Mutating an antibody against a bacterial pyridoxamine 5'-phosphate oxidase N-terminal domain protein

The starting design is an antibody Fv whose two chains share one surface of the target, a bacterial pyridoxamine 5'-phosphate oxidase N-terminal domain-containing protein. All structures and binding outcomes here are computed, and none comes from an assay.

Target: MDEVYKFLKENPVFYVATMDGDQPRVRPFGVVALFEDRLYLQTGNIKNVYKQMMKNPKIELCTMSKDGTSWLRVAAEVVHDGRIEARRRMLEENPVLKKLYAEDDGVGEVLWLKNAEATFYSFTEAPRTVKF

Starting design: VH: DVQLQESGPSLVKPSQTLSLTCSVTGDTIEKFVWSWIRKFPGNRLEYMGYVLNKEDIDYNPSLKSRISITRDTSKNQYYLDLNSVTTEDTATYYCANNGGSYWGQGTLVTVSA VL: DIVLTQSPATLSVTPGNSVSLSCRASQSVSSKLHWYQQKSHESPRLLIKFASTSVSGIPSRFSGSGSGTDFTLSINSVETEDFGMYFCQQRFLFPFTFGGGTKLEIK

Modelled complex:
């Protein structure tokens, strides 16, 4: 998990795919947090991605290394965390979010990755998979 | 302190458009997600929809063909338009922030011939 | 839509006694449930957010509990100013539906 977190922090724009019925949808995300040994994502309950996640929690995210020689895919199920402590931790780790969100605004939502399978790819080495 | 005030007609005829204004003071409307909620006779509350911006807006499916929520940041106001009203649209209409901590006083709108 | 069922519809209580109001969701809403009080001719007032989080300025006799589908608003030692309507609202998935309400009245 620490490797995945570091990769996402070093490549802060990553793309999250969700299902809208049988139609795949994808959009950029920019933040992650570690809390209680779980990897957290952040969105708002007014966003289409959140509505899609709540109807089908299976997601995949992907990002490319800055030099374009490696990339990461993480397949997981999202789990909604309704606790204020989790929202607070996300804002503390990612202060830029405070321009748009507060821990008690009724809009911001955090979700952690359950049953995650992360695969690191490169052009030069075989894929390596970690689970968390 | 954030304050909200609804304004608009108290009487609307069937088939017309109900138009209400929410005036916000004490903060900019750009900062929050804003909502319209109505309370029918008999104490039933209905969440009508919300607006933050052009891309972050949604309407209750029961109203989607008839409702529009818009905003004007220069006036610090947001608006409700409900088309083709019937007597079943008679209710007290509230503006509120999405988190539920700020509400207007409510305005009773009666739909009657 | 997520349906919230509040019970009882009316609750009669003598001031000084404690009460509990129930809200049951048709599916899990996690902890994303708010409680409101509405007195006659007033706007709703947020009492409890996220099932159990206190709101600034609300008397400590109000508390909330529950998660998932079953939620409770508790009022310890009811005061005369507490009589009125109580609504739950889920904030888990749009549309953010309300329960049908519980009327709290003097016995």
């Amino acid at each position: 998990m620490d490797e995945v977190y570091k990769f996402l922090k070093e490549n802060p724009v990553f793309y999250v795919a969700t299902m809208d019925g049988d139609q795949p949808r994808v959009r950029p995300f920019g933040v992650v947090a570690l809390f209680e040994d779980r990897l957290y994502l952040q969105t708002g309950n007014i966003k289409n991605v959140y509505k899609q996640m709540m109807k089908n929690p299976k997601i995949e995210l992907c990002t490319m290394s800055k030099d374009g020689t490696s990339w990461l895919r993480v397949a997981a199920e999202v789990v909604h965390d309704g606790r204020i402590e989790a929202r607070r931790r996300m804002l503390e780790e990612n202060p830029v979010l405070k321009k748009l969100y507060a821990e008690d605004d009724g809009v911001g939502e955090v979700l952690w990755l359950k049953n995650a399978e992360a695969t690191f790819y490169s052009f030069t080495e075989a894929p390596r998979t970690v689970k968390f | 302190d954030v304050q909200l005030q609804e304004s608009g007609p108290s009487l609307v005829k069937p088939s017309q458009t109900l138009s209400l204004t929410c005036s916000v003071t004490g903060d900019t409307i750009e900062k929050f997600v804003w909502s319209w909620i109505r309370k029918f006779p008999g104490n039933r509350l209905e969440y009508m929809g919300y607006v933050l911006n052009k891309e972050d807006i949604d309407y209750n499916p029961s109203l989607k063909s008839r409702i529009s929520i818009t905003r004007d940041t220069s006036k610090n106001q947001y608006y409700l338009d409900l088309n083709s009203v019937t007597t079943e649209d008679t209710a007290t209409y509230y503006c509120a922030n999405n988190g539920g901590s700020y509400w207007g006083q409510g305005t009773l709108v009666t739909v009657s011939a | 839509d997520i349906v919230l069922t509040q019970s009882p519809a009316t609750l009669s209580v003598t001031p000084g006694n404690s009460v509990s109001l129930s809200c049951r969701a048709s599916q899990s809403v996690s902890s994303k449930l708010h409680w409101y009080q509405q007195k006659s001719h007033e706007s709703p007032r947020l009492l409890i957010k996220f099932a159990s989080t206190s709101v600034s300025g609300i008397p400590s006799r109000f508390s909330g509990s529950g998660s998932g589908t079953d939620f409770t608003l508790s009022i310890n030692s009811v005061e005369t100013e507490d009589f009125g309507m109580y609504f739950c609202q889920q904030r888990f998935l749009f549309p953010f539906t309300f329960g049908g309400g519980t009327k709290l009245e003097i016995k």

Residues are numbered sequentially along each chain, with no antibody scheme. Heavy-chain Val33, Tyr50 and Leu52 gather around the target's loop residue Ile46, while heavy-chain Asp56 and Asp58 form salt bridges with target Lys47 and Lys51. Light-chain Phe92 and Leu93 lie against the target helix bearing Met54, and light-chain Lys32 and Lys49 pair with target Glu109 and Asp104. Each candidate is built on, and compared with, the best design so far, called the reference.

Problem. Can you tell me whether heavy-chain L52I improves affinity for the target?

Solution. No, predicted affinity drops sharply. Leu52, in CDR-H2, rests against target Ile46, but with isoleucine the complex cannot be modelled reliably. Both residues are hydrophobic and equal in size, so the trouble may be isoleucine's branch close to the backbone.

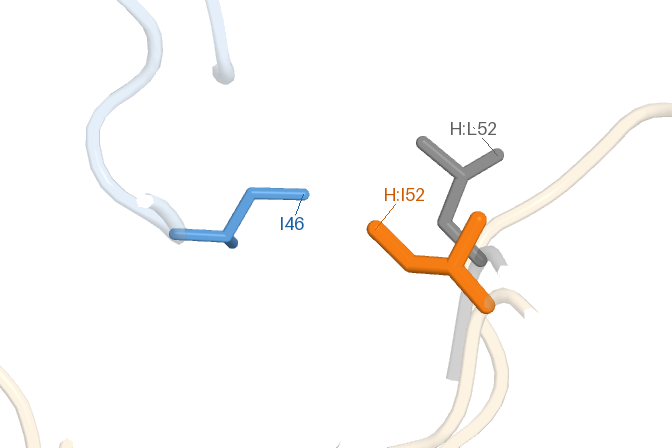
Heavy-chain L52I beside target Ile46, with the old side chain gray, the new one orange and target residues blue. Each close-up shows one of several predicted models, with close polar atoms joined by dashes; only those that persist from model to model count as bonds in the text.

Problem. True or false: light-chain F50W strengthens binding.

Solution. False; predicted binding gets much weaker. Phe50, in CDR-L2, lies against target Arg87, Asp104 and Gly106. Tryptophan leaves the binder with no dependable placement, perhaps because its double ring is too large for that space.

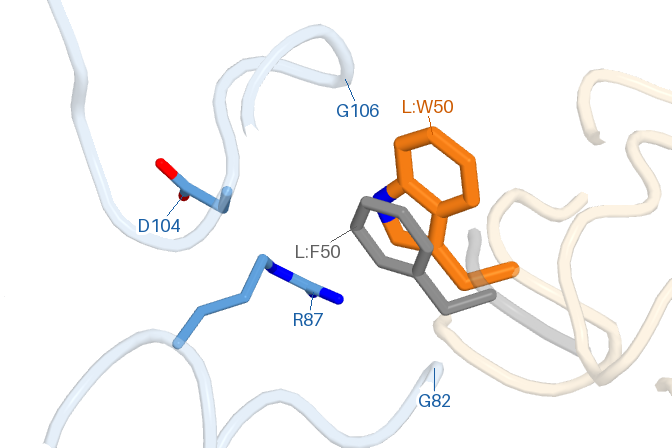
Light-chain F50W with target Gly82, Arg87, Asp104 and Gly106.

Problem. Is light-chain F92E harmful or helpful to the complex?

Solution. Very harmful, by prediction. Phe92, in CDR-L3, covers target Met54 and His80, and its backbone hydrogen-bonds to target Tyr50. No convincing complex forms with glutamate. Putting a charge where a ring covered methionine is probably costly.

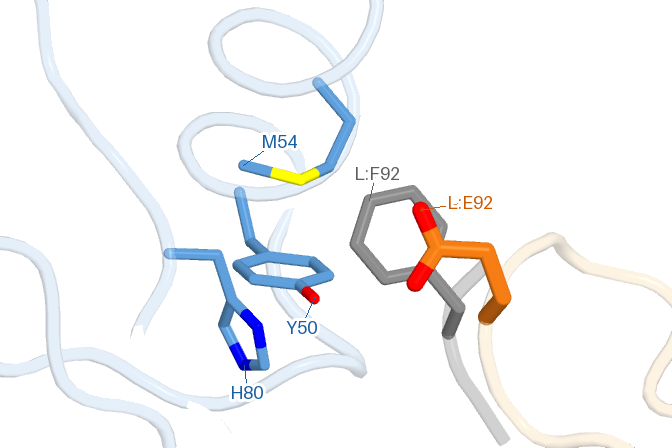
Light-chain F92E with target Tyr50, Met54 and His80.

Problem. Suppose heavy-chain G99A were present. Would the antibody become a poorer binder?

Solution. No, it is predicted to be a better one, and the reference takes on Ala99. This CDR-H3 position only grazes target Asp105 before and after, so contacts do not explain the gain. Alanine may steady the loop by restricting its backbone.

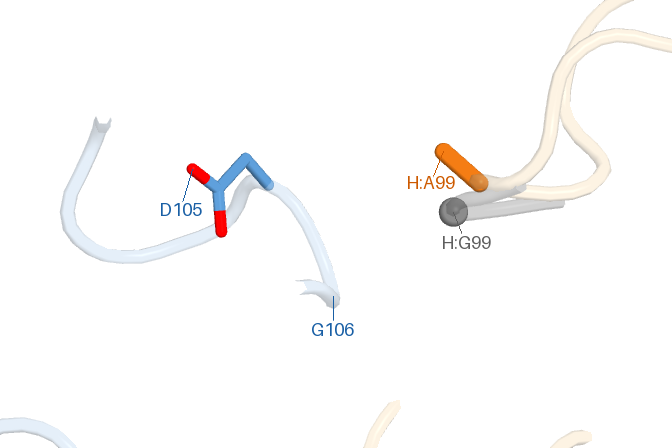
Heavy-chain G99A near target Asp105 and Gly106.

Problem. Would you say that heavy-chain K31N improves affinity?

Solution. Yes, predicted affinity improves, and the mutation is kept. Lys31, in CDR-H1, has no lasting contact with the target, and asparagine just brushes target Leu100. So faint a touch explains little, though shedding a positive charge could help.

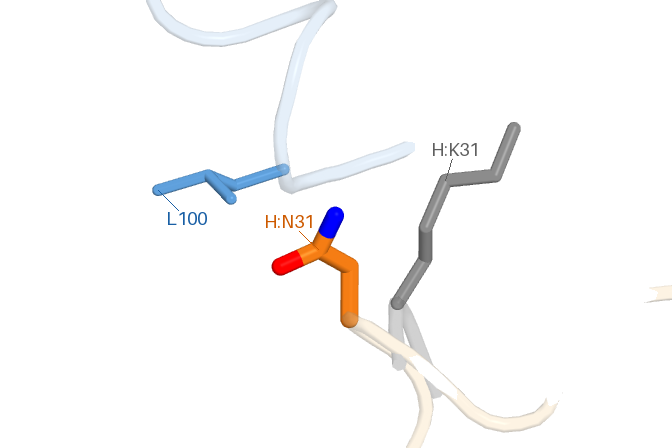
Heavy-chain K31N near target Leu100.

Problem. True or false: heavy-chain D58S strengthens binding.

Solution. False; modelled binding gets weaker. In CDR-H2, the salt bridge from Asp58 to target Lys51 becomes a hydrogen bond from serine. Heavy-chain Val33 and light-chain Phe96 also lose their hold on target Ile46. A small serine seems to offer too little in exchange for the charge pair.

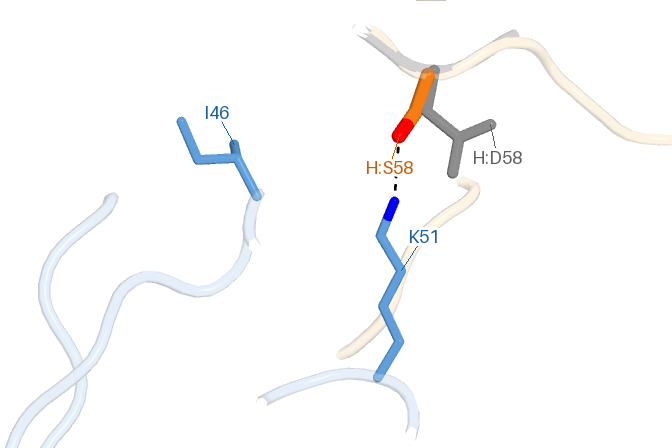
Heavy-chain D58S with target Ile46 and Lys51.

Problem. Is heavy-chain D58S together with light-chain R91K and F92H harmful or helpful?

Solution. The prediction is very harmful, with no trustworthy arrangement of the complex. In the reference, Asp58 pairs with target Lys51, the backbone of Arg91 hydrogen-bonds to target Asn45, and Phe92 covers target Met54 and His80. D58S already hurts alone, but the shares of the other mutations cannot be separated.

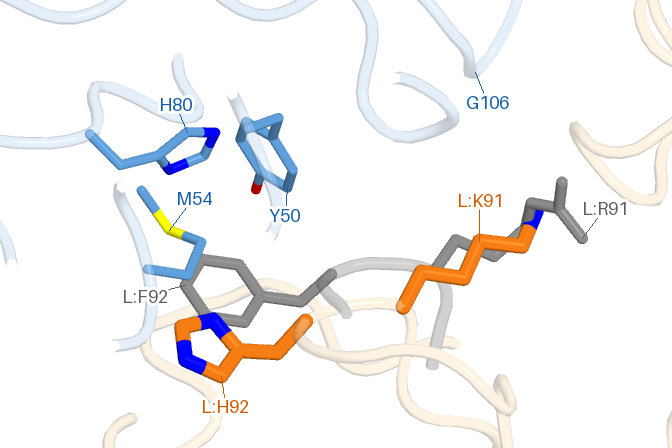
Light-chain F92H and R91K with target Tyr50, Met54, His80 and Gly106.

Problem. Suppose light-chain K32L, R91H and F96T were present. Would this be a poorer binder?

Solution. Yes, a far poorer one is predicted, and it finds no settled position on the target. The mutations remove the salt bridge from Lys32 to target Glu109, replace Arg91 beside target Asn45, and take the Phe96 ring away from target Ile46. Any or all of these could be responsible.

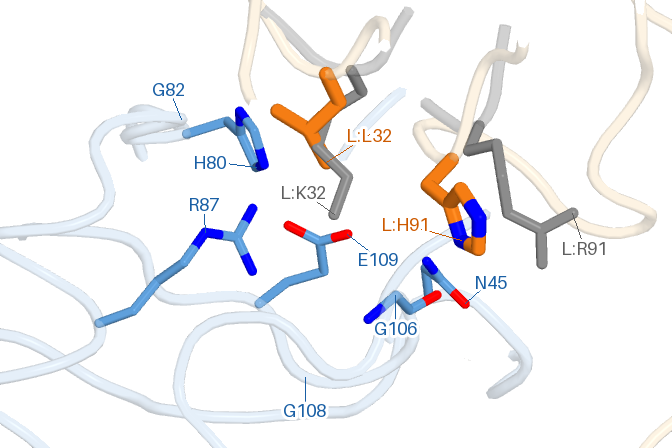
Light-chain K32L and R91H amid target Asn45, His80, Arg87, Gly106 and Glu109.

Problem. Can you tell me whether heavy-chain L52K improves affinity?

Solution. No, predicted affinity is about steady, and the reference stays. Leu52 by now only skims target Ile46. Lysine packs against it, but light-chain Phe96 loses its own contact there, so the two effects may cancel. The position appears to tolerate a long, flexible side chain, even a charged one.

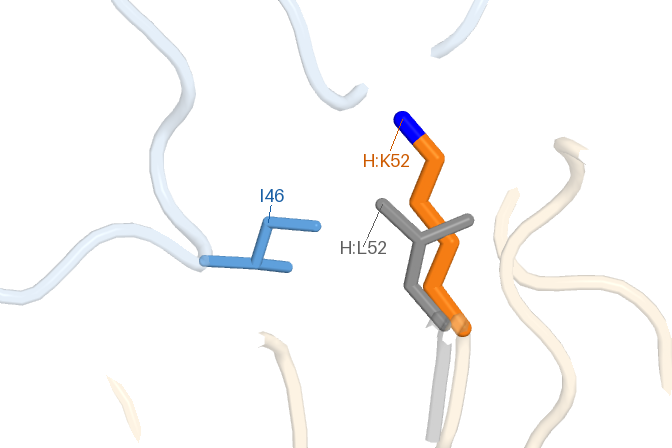
Heavy-chain L52K beside target Ile46.

Problem. True or false: heavy-chain N31D with L52R strengthens binding.

Solution. True, predicted binding improves, and both mutations join the reference. Asp31 settles against target Leu100, which asparagine hardly reached. Arg52 packs on target Ile46, although its charge comes close to target Lys47 and light-chain Phe96 again leaves Ile46. The closer packing may outweigh those costs, but neither mutation can claim the gain alone.

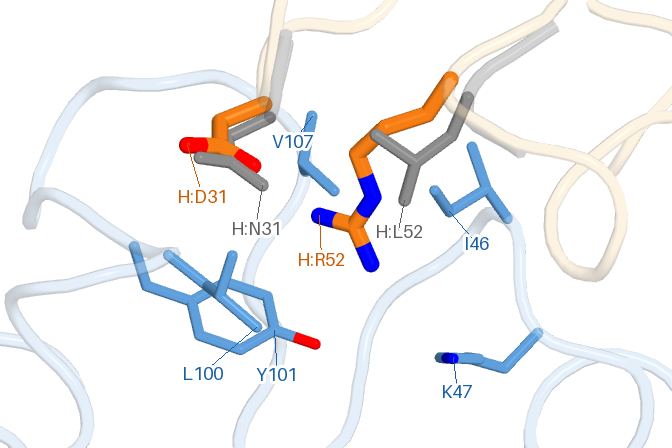
Heavy-chain L52R and N31D with target Ile46, Lys47, Leu100, Tyr101 and Val107.

Problem. Is light-chain K32T with F92L harmful or helpful?

Solution. Harmful, according to the prediction. Leu92 keeps the same target partners as phenylalanine. Thr32, in CDR-L1, gives up the salt bridge to target Glu109 and lies against target Gly82. Light-chain Ser31 and heavy-chain Asn98 gain contacts, while heavy-chain Tyr50 loses its hydrogen bond to the backbone of target Ile46, and heavy-chain Asp56 and light-chain Phe50 lose some packing. The interface seems to shift unfavorably, and either mutation could be the cause.

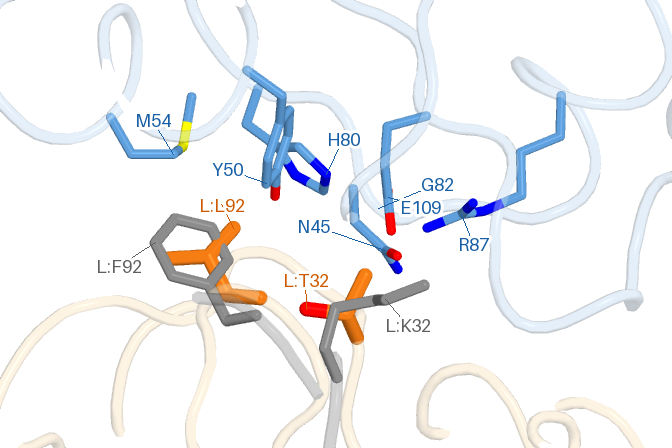
Light-chain F92L and K32T with target Tyr50, Met54, His80, Gly82 and Glu109.

Problem. Suppose heavy-chain D58Y and light-chain K32V and F94P were present. Would this be a poorer binder?

Solution. No, a far better one is predicted, and all three are carried forward. Tyr58 trades the salt bridge with target Lys51 for packing on target Ile46. Pro94, in CDR-L3, fits against target Asn45 and Ile46, whereas phenylalanine only grazed target Lys51. Val32 gives up the salt bridge with target Glu109 and makes only light contacts.

Nearby, heavy-chain Arg52 moves away from target Lys47, packs on target Leu100 and hydrogen-bonds to its backbone. Heavy-chain Tyr50 loses its hydrogen bonds to target Ile46 and Lys51 but gains packing on target Val107. Better burial of hydrophobic surface plausibly repays the lost polar contacts, though the credit belongs to the set as a whole.

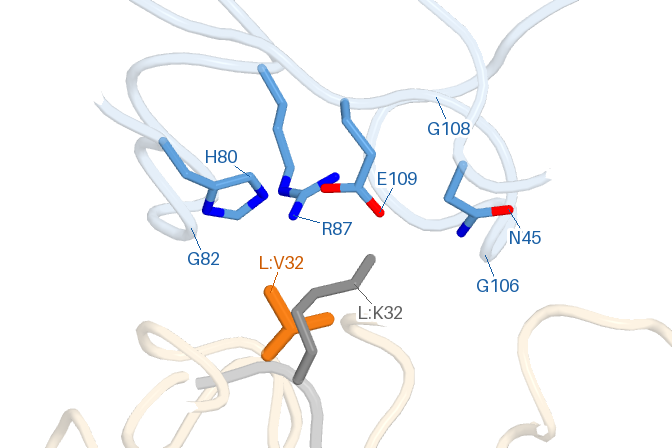
Light-chain K32V amid target His80, Gly82, Arg87 and Glu109.

Problem. Would you say that light-chain F50V improves affinity?

Solution. No, predicted affinity drops steeply. Phe50 now spans target Ile84, Arg87 and Asp104, while valine reaches only Gly82 and Ile84. Light-chain Ser31 also loses a hydrogen bond to the Gly82 backbone, and light-chain Pro94 leaves target Asn45. Since tryptophan fares badly too, this site seems to suit a ring of phenylalanine's size.

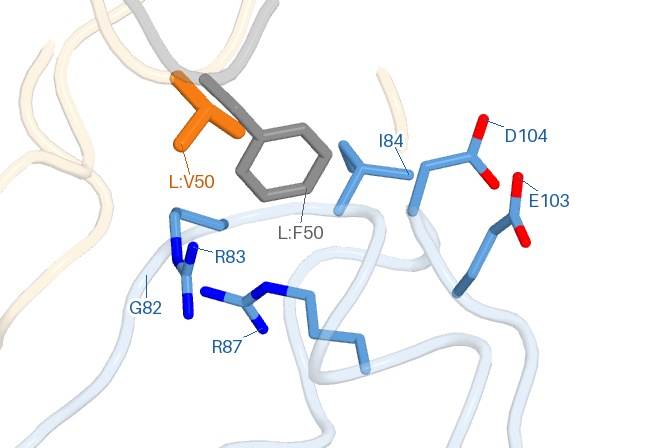
Light-chain F50V with target Gly82, Ile84, Arg87 and Asp104.

Problem. True or false: heavy-chain A99T with light-chain P94L and F96Y strengthens binding.

Solution. False; binding is expected to be much weaker. Thr99 adds target Asp105 to alanine's contact with Asp104. Tyr96 stays against target Asn45 and adds hydrogen bonds to it and to the backbone of target Gly106. Leu94 keeps target Ile46 but loses Asn45, and light-chain Leu93 leaves target Met54. The contacts hardly explain so large a fall; three bulkier residues may crowd the interface, or CDR-L3 may miss proline's rigidity.

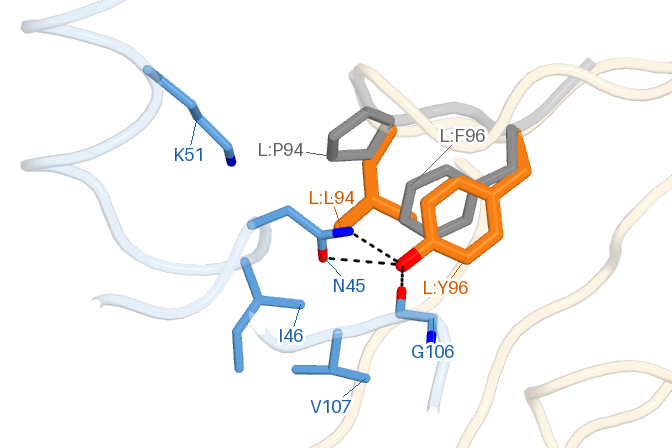
Light-chain F96Y and P94L with target Asn45, Ile46, Lys51, Gly106 and Val107.

Problem. Is heavy-chain N98L with light-chain F92H harmful or helpful?

Solution. Very harmful in the model, which yields no reliable complex. Asn98, in CDR-H3, hydrogen-bonds to the backbone of target Asp105, something a leucine side chain cannot do. Histidine puts a more polar ring where Phe92 covered target Met54. Either could contribute.

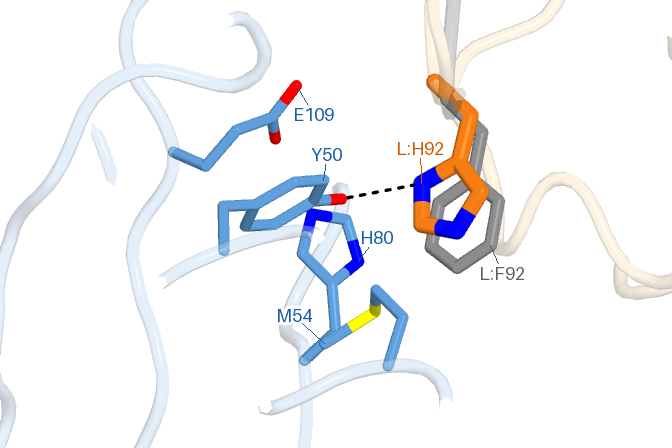
Light-chain F92H with target Tyr50, Met54, His80 and Glu109.

Problem. Suppose light-chain F96S were present. Would this be a poorer binder?

Solution. Yes, a poorer one is predicted. Phe96, in CDR-L3, rests on target Asn45, whereas serine holds no lasting contact, and light-chain Leu93 comes off target Met54. The ring probably both fills space and supports the rest of its loop.

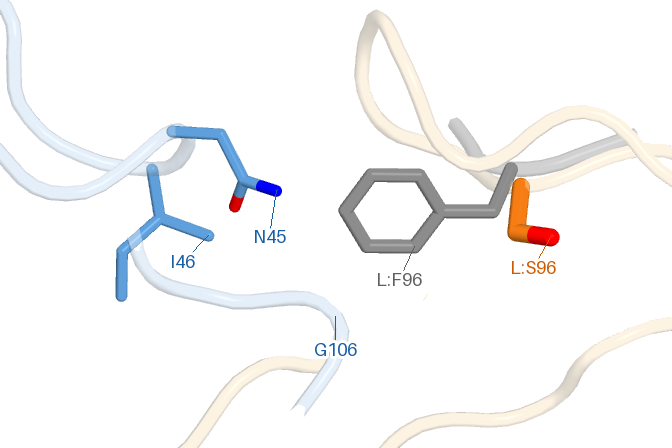
Light-chain F96S near target Asn45, Ile46 and Gly106.

Problem. Can you tell me whether light-chain T53H with F92H improves affinity?

Solution. No, predicted affinity drops. His53, in CDR-L2, keeps threonine's packing on target Ile84 and adds a hydrogen bond to target Glu85. His92 keeps its contact with target His80 and gains another hydrogen bond to target Tyr50, but no longer covers target Met54. That lost packing may outweigh the new bonds, though neither mutation is tested alone.

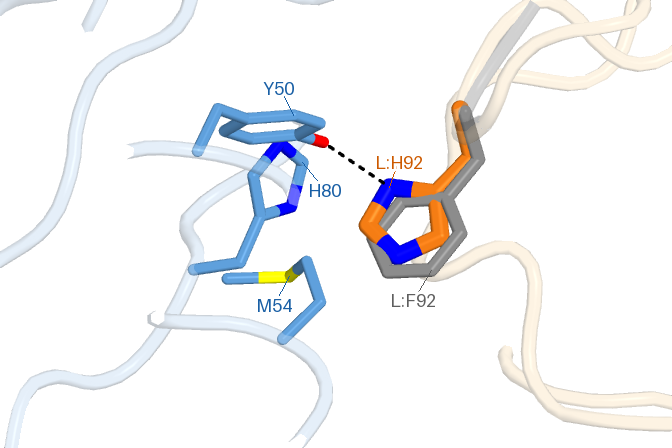
Light-chain F92H with target Tyr50, Met54 and His80.

The best design overall is the candidate that introduced D58Y, K32V and F94P. It carries heavy-chain K31D, L52R, D58Y and G99A and light-chain K32V and F94P. It is predicted to bind far better than the starting design, with a confidently modelled interface.

Final design: VH: DVQLQESGPSLVKPSQTLSLTCSVTGDTIEDFVWSWIRKFPGNRLEYMGYVRNKEDIYYNPSLKSRISITRDTSKNQYYLDLNSVTTEDTATYYCANNAGSYWGQGTLVTVSA VL: DIVLTQSPATLSVTPGNSVSLSCRASQSVSSVLHWYQQKSHESPRLLIKFASTSVSGIPSRFSGSGSGTDFTLSINSVETEDFGMYFCQQRFLPPFTFGGGTKLEIK

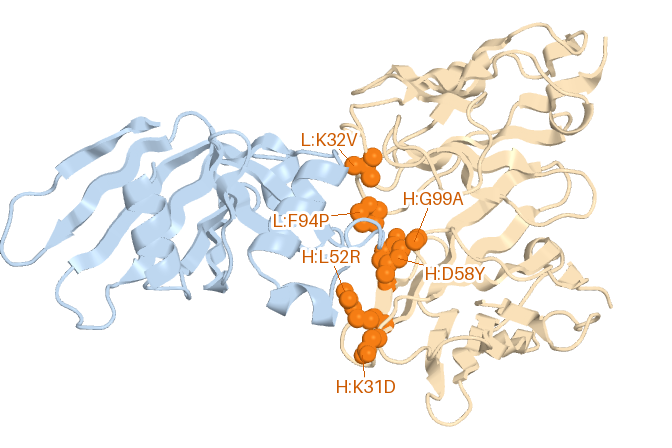
The whole final complex, with the target pale blue, the binder pale orange and the side chains that differ from the start as orange spheres.

What, then, does this target want? The predictions favor close packing around its Asn45, Ile46 and Val107, supplied by heavy-chain Val33, Tyr50 and Tyr58 and light-chain Pro94 and Phe96. They favor phenylalanine at light-chain position 92, over target Met54 and His80, and at light-chain position 50, against target Ile84, Arg87 and Asp104. Heavy-chain position 52 accepts a long side chain, with arginine reaching target Leu100, and heavy-chain position 99 does better with alanine than glycine.

The favored design also keeps polar links from heavy-chain Asn98 to the target's Asp105 backbone, from light-chain Lys49 to target Asp104, and from light-chain Ser30 and Ser31 to target His80, Gly82 and Arg83. The salt bridges to target Lys51 and Glu109 appear dispensable when packing improves.

The predictions argue against isoleucine at heavy-chain position 52, serine at heavy-chain position 58 or light-chain position 96, and a much larger or smaller residue at light-chain position 50. They disfavor glutamate at light-chain position 92, and probably histidine too, although that appears only in combinations. Extra hydrogen bonds do not rescue the candidates that lose packing on target Met54.